Researcher: The target is a GAF domain-containing protein from Nocardioides.

Target sequence: MGHTRRVSDPRPAYTGQRHDDVALRLRERLNVRIALLSTFHDERHFFIGASGLPDDLDRAREIPLIESFCTYVRDHGAQLIVDDVSLEKRVAAHPLIAELGIHSYAGWQITDGAGRIIGVLSVMDDKPRSWTAPELILLMDEAHASAAAVKASIEEQ

Starting minibinder: SKEERRAFLRRYFDTLMGFFEREYEKEVREAEDAYYNKGGSKEDMLSSIASALARKKRNQAKLKEVYENGDGDDDDLQALVEVAL

Predicted complex (target, then binder):
Amino acid sequence: MGHTRRVSDPRPAYTGQRHDDVALRLRERLNVRIALLSTFHDERHFFIGASGLPDDLDRAREIPLIESFCTYVRDHGAQLIVDDVSLEKRVAAHPLIAELGIHSYAGWQITDGAGRIIGVLSVMDDKPRSWTAPELILLMDEAHASAAAVKASIEEQ
Amino acid sequence: SKEERRAFLRRYFDTLMGFFEREYEKEVREAEDAYYNKGGSKEDMLSSIASALARKKRNQAKLKEVYENGDGDDDDLQALVEVAL
């Protein structure tokens, strides 16, 4: 019985402007496995910028919202910072943790000028790590700088 | 400069407050692990936790002074900025 059907729900690939250079820069500067610039609408999670994703996700550039790991950031405040996924019960139970081999996570919400949450900038690693203050400051700054791109992406949809 | 340091700390207030909280939580877990799993003494665990709490409170209080009052002496400002570097 399949409750998760990311790749079995074929849709046109994301066709708006791609921001993979933002994700790649973040991935390299933080030395992490995966970096994502995400938006959420219409029950879908779109990866408008990505670096380090497995091939099937990298081609699809979206998943159903119910399968989205980043919704924790959207739903739980400005940021979600997890040094060790095994110590966060609700995060550890998420099906994608095992599938992607995620053991640490840092995500920062992206808001529009009215303070509404329109996306998430996130990084993930395949081992536990202690996120330092400089690393978190970098993530916050990149999330703020990405707000215009995220807003434009949503308006194109 | 001292004005630049204040502006920096105000800009990153939420990030640094959260960082101090998470560092405290990590130090508590480490102290507990040392006692429960590695043969450490209960006295050492409690002392380590008390010390970690005091550091968290001190750092968060200093950061709140900068954020709420625009205040802070030069040594406190420098110490807080060094955490972010």

Modeller: All structures and binding effects here are computed, not measured.

Researcher: The first trial puts Y12L and F19Y into the binder's first helix. What happens?

Modeller: The pair is predicted to be damaging. Originally Y12 lies against target I137, M140 and D141, hydrogen bonding to D141, while F19 covers target T132 and A133. Leucine cannot make that bond, but the variant has no reliable placement, and neither replacement is isolated.

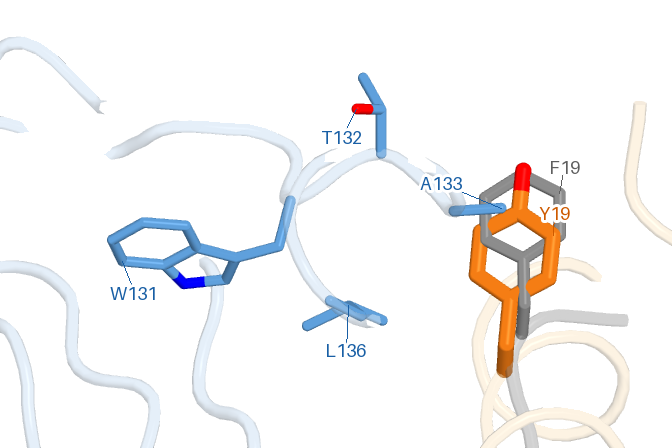
F19Y near target T132 and A133, with the old side chain gray, the new one orange and target residues blue. Throughout, dashed lines are the polar contacts of just the one model drawn; only those that persist from model to model count as bonds in the text.

Researcher: What about T15V with A84H, in the third helix?

Modeller: These too are predicted to be damaging, and leave the binding geometry uncertain. T15 rests on target L136 and I137, and A84 grazes target A133, P134 and I137. Losing threonine's hydroxyl or adding histidine's bulk could be responsible.

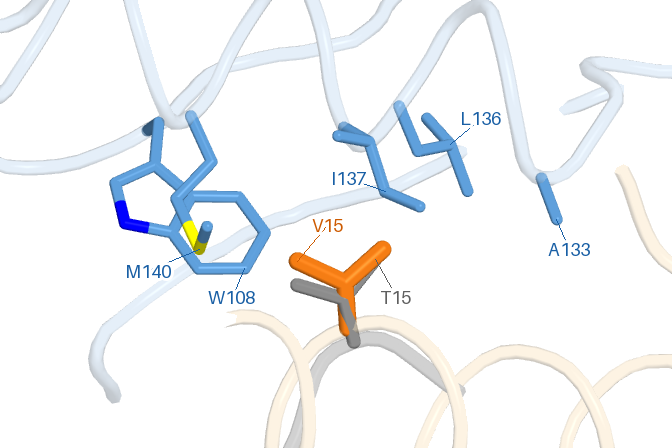
T15V beside target L136 and I137.

Researcher: And R22M with L85G, at the binder's tail?

Modeller: The combination is predicted to be strongly damaging. R22 leans on target I81, and L85 brushes target P134. One replacement removes a charge and the other a whole side chain, and no dependable complex emerges.

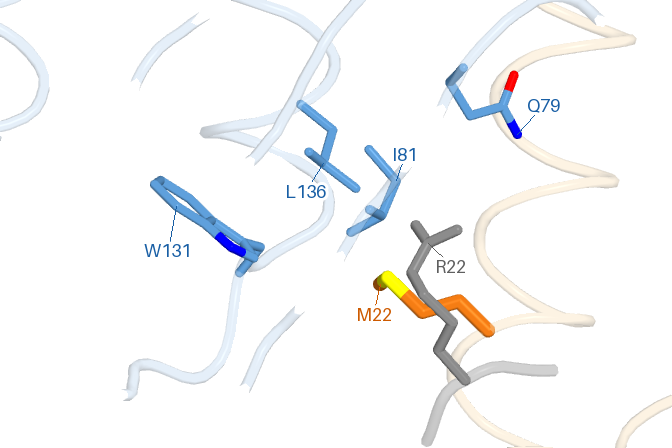
R22M beside target Q79, I81 and W131.

Researcher: How do R11L and K26M fare?

Modeller: Together they are predicted to be damaging, with no trustworthy pose. R11 forms a salt bridge with target D141, and K26 a hydrogen bond with target S130. Hydrophobic side chains can supply neither, which may explain the result.

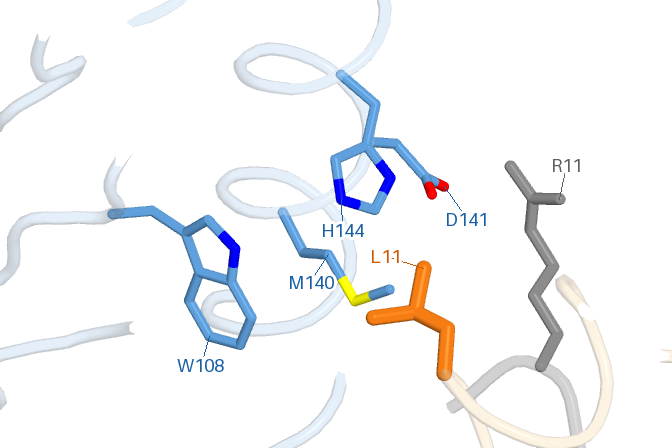
R11L, laid onto the earlier pose, near target M140, D141 and H144.

Researcher: Next are R22L and A84G.

Modeller: They are predicted to be strongly damaging. The fit is too uncertain to show what becomes of the contacts with target I81 and around P134. Position 22 again loses its charge, but glycine may also loosen the third helix.

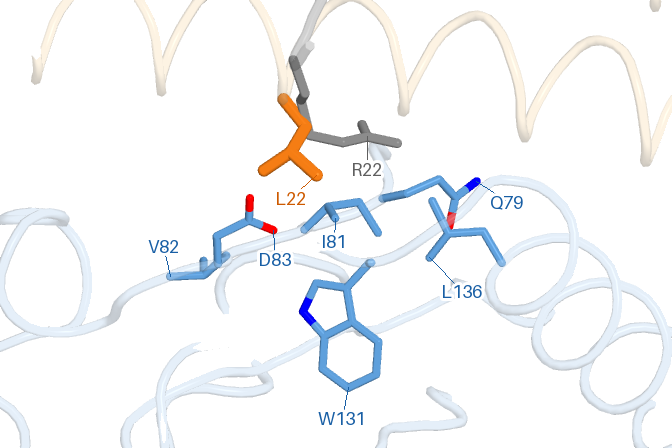
R22L near target I81, D83 and W131.

Researcher: What does R22K do alone?

Modeller: It is predicted to be advantageous, and becomes the running best. Lysine keeps the contact with target I81 and reaches target D83 and W131, making a salt bridge to the former and a hydrogen bond to the latter's backbone. Binder F19 also meets target L136, and binder D14 gains a backbone hydrogen bond with target Q79. These additions plausibly outweigh binder E23 approaching the like-charged D83.

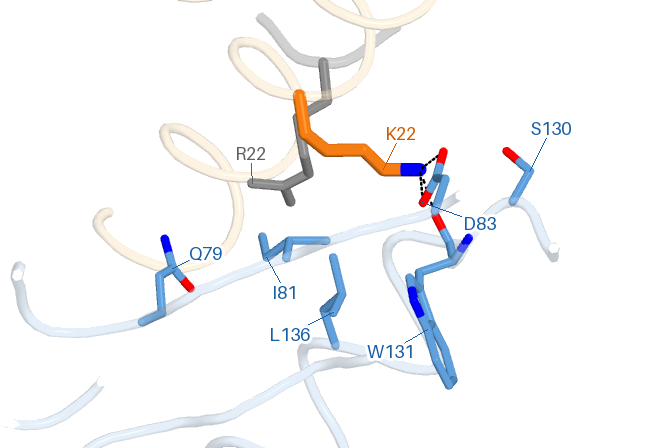
R22K among target I81, D83 and W131.

Researcher: On that design, what about F8R with Q60M, in the first and second helices?

Modeller: The pair is predicted to be strongly advantageous, and both carry forward. F8 only skimmed target I137, whereas R8 forms a salt bridge with target D141. Binder R11 gives up its own bridge to D141 and settles against target M140 and H144. Binder L16 gains target A133, while Y12 loses some packing against D141. Position 60 has no lasting target contact either way, so the rearrangement around R8 is the likelier cause, though the two are not tested apart.

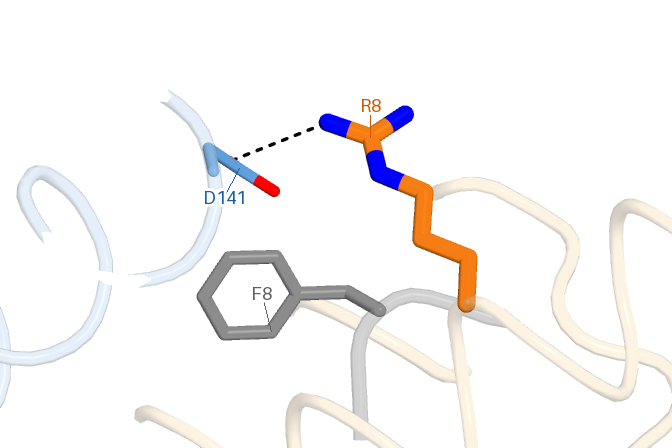
F8R beside target D141, with the old binder laid onto the new pose.

Researcher: And K22R, restoring the arginine?

Modeller: In this background it is predicted to be advantageous, giving a new running best. Arginine keeps target I81 but drops lysine's links to D83 and W131. Binder Y12 regains its packing against target D141, while binder F19 and R29 lose target L136 and L87, respectively. These contacts do not readily explain the gain. The preference between lysine and arginine seems to depend on the surrounding design.

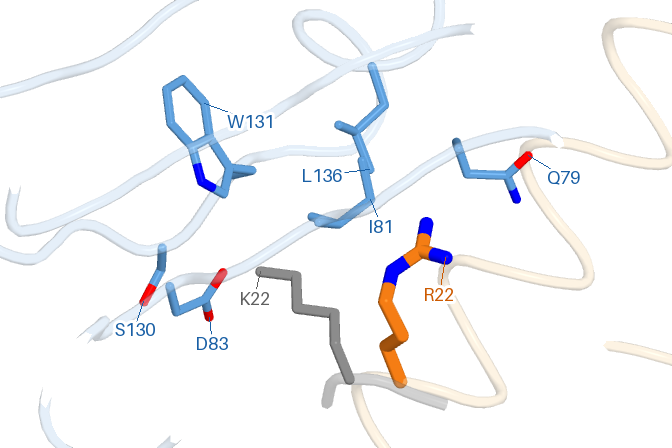
K22R among target I81, D83 and W131.

Researcher: What does F19Y do by itself?

Modeller: It is predicted to be tolerated, with essentially no change, so F19 stays. Tyrosine covers target T132 and A133 just as phenylalanine does. That hints that Y12L was the trouble in the first trial, although the background differs.

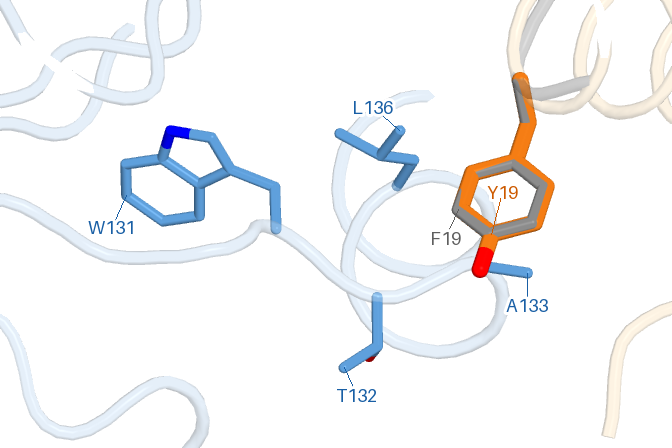
F19Y beside target T132 and A133.

Researcher: And F19H?

Modeller: Histidine is predicted to be damaging, despite keeping target T132 and A133 and adding L136. Its smaller, more polar ring may suit this largely nonpolar patch less well.

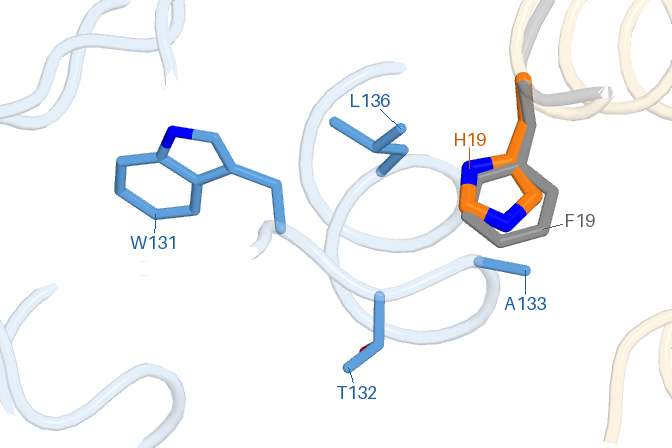
F19H beside target T132, A133 and L136.

Researcher: How does R22Q compare with the running best?

Modeller: It is predicted to be damaging. Glutamine still touches target I81, and binder F19 picks up target L136, so no contact is visibly lost. Positive charge may matter here, with acidic target D83 nearby.

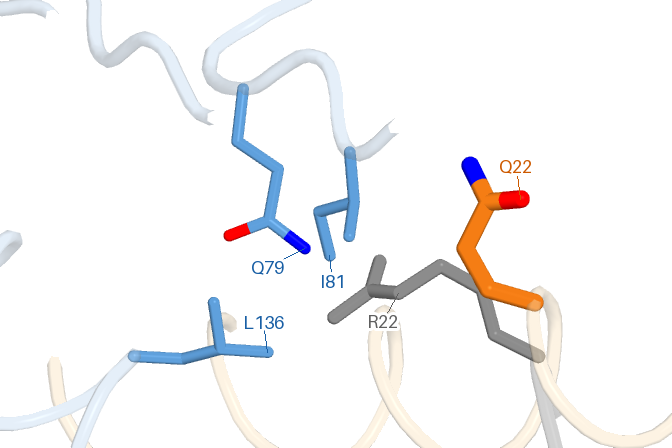
R22Q near target Q79, I81 and L136.

Researcher: What about Y12I?

Modeller: This replacement is predicted to be damaging. Isoleucine retains target I137 and M140 but loses D141, including the hydrogen bond, and binder T15 slips off I137. Tyrosine probably suits the spot because its ring covers hydrophobic residues while its hydroxyl reaches the acid.

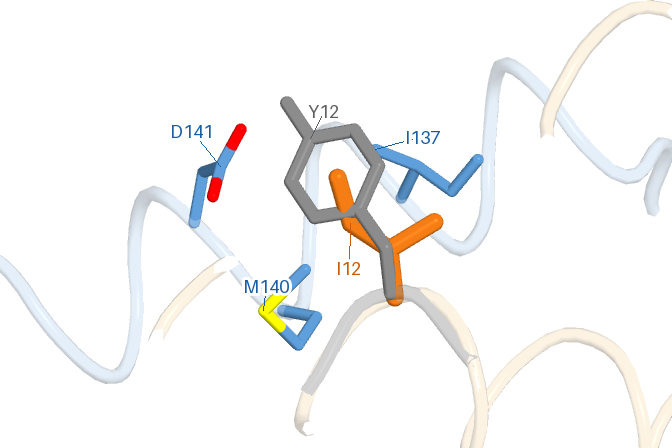
Y12I beside target I137, M140 and D141.

Researcher: Then R8Y with F19L?

Modeller: That pairing is predicted to be strongly damaging, and the binder cannot be placed with confidence. Tyrosine cannot reproduce R8's salt bridge with target D141, and leucine removes the ring over target T132 and A133.

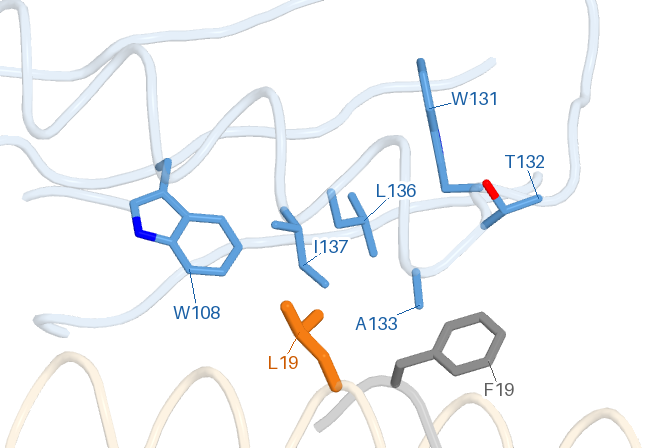
F19L near target T132, A133 and L136.

Researcher: And F19L alone?

Modeller: It is predicted to be damaging, though less so, suggesting that R8Y adds harm of its own. Leucine keeps target A133 but trades T132 for L136, and binder K26 loses a salt bridge with target D83. Together with the histidine and tyrosine results, this points to a preference for a six-membered aromatic ring.

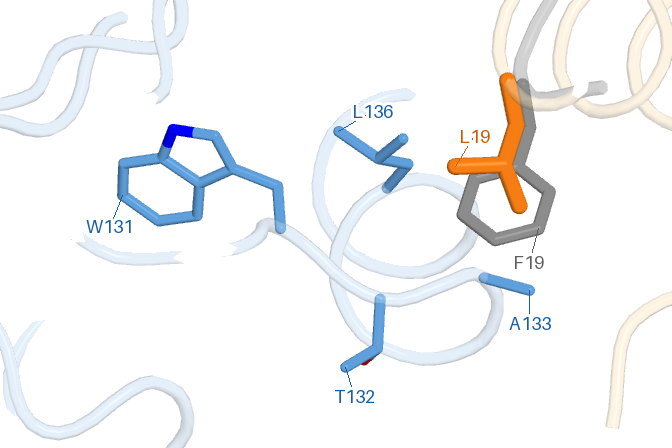
F19L beside target T132, A133 and L136.

Researcher: What happens with Y12E and R22I?

Modeller: They are predicted to be strongly damaging. The binder adopts a different pose, in which neither position holds a stable contact, giving up Y12's hold on target I137, M140 and D141 and R22's on I81. Glutamate could repel D141, but position 22 also loses its charge.

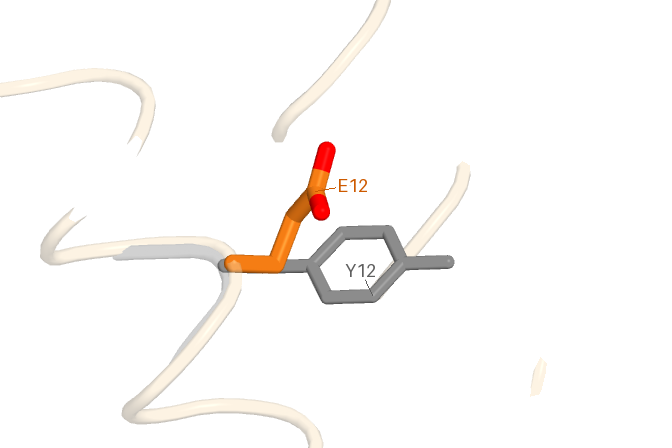
Y12E, with the old binder laid onto the new pose and no target residue close enough to draw.

Researcher: And R11E with A84P?

Modeller: This pair is also predicted to be strongly damaging. E11 hydrogen bonds to target H144 but lacks arginine's packing against M140 and H144. Proline sits more firmly on target A133 than alanine did. Binder F19 and V81 gain target L136 and I137, respectively, but binder T15 loses target W108 and I137, and L16 loses A133. An acid near D141 or a proline straining the helix could each unsettle the interface.

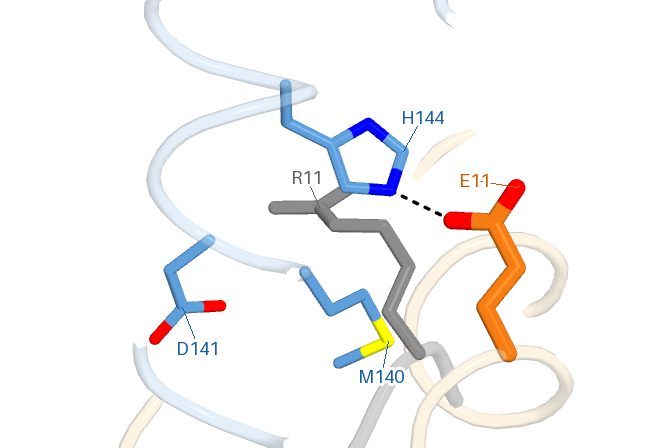
R11E near target M140, D141 and H144.

Researcher: What does T15N do?

Modeller: On its own, it is predicted to be strongly damaging, leaving no credible docking arrangement. T15 nestles among target W108, L136 and I137. Asparagine lacks threonine's methyl group and brings a polar amide, probably a poor match for those hydrophobic neighbours.

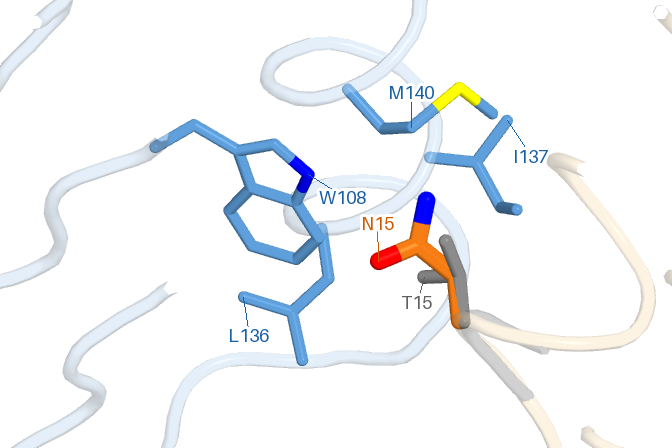
T15N, laid onto the earlier pose, among target W108, L136 and I137.

Researcher: And R8K with R11L?

Modeller: The two are predicted to be damaging. K8 still forms the salt bridge with target D141, and L11 still lies against target M140 and H144. With the partners unchanged, the contacts do not explain the decline.

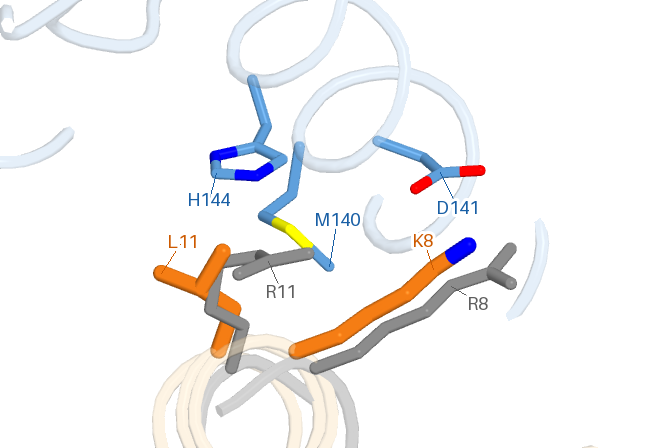
R8K and R11L near target M140, D141 and H144.

Researcher: Which design is best overall?

Modeller: The one from the eighth trial, which differs from the start by F8R and Q60M. It is predicted to bind far better, with a confidently modelled interface.

Final sequence: SKEERRARLRRYFDTLMGFFEREYEKEVREAEDAYYNKGGSKEDMLSSIASALARKKRNMAKLKEVYENGDGDDDDLQALVEVAL

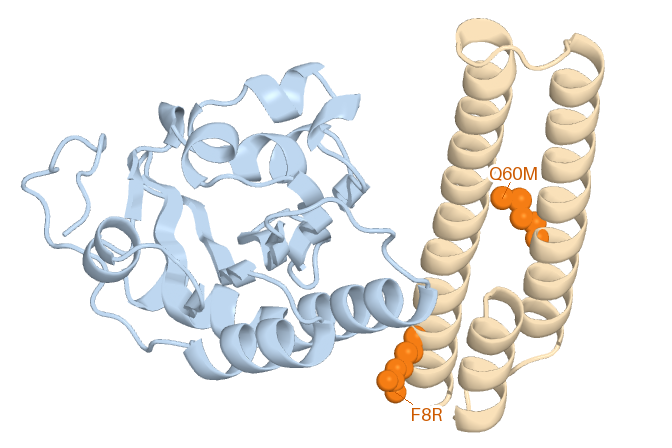
The final complex, with the target pale blue, the binder pale orange and side chains that differ from the start as orange spheres.

Researcher: So what does this target want from a binder?

Modeller: The predictions favor a helix that covers the target's hydrophobic surface from A133 to M140, with positive charges near the flanking D141 and D83. Toward D141, they favor arginine at binder position 8 for the salt bridge, arginine at 11 against target M140 and H144, and tyrosine at 12 for both packing and a hydrogen bond. In the middle, compact T15 fits target W108, L136 and I137, L16 adds hydrophobic contact, and position 19 prefers phenylalanine or tyrosine. Toward D83, position 22 prefers a basic side chain over target I81, arginine in the final background, and K26 supplies the salt bridge.

The predictions disfavor isoleucine at 12, asparagine at 15, histidine or leucine at 19, and glutamine at 22. Acids at 11 or 12 and changes at the binder's tail also look risky, though they appear only in pairs.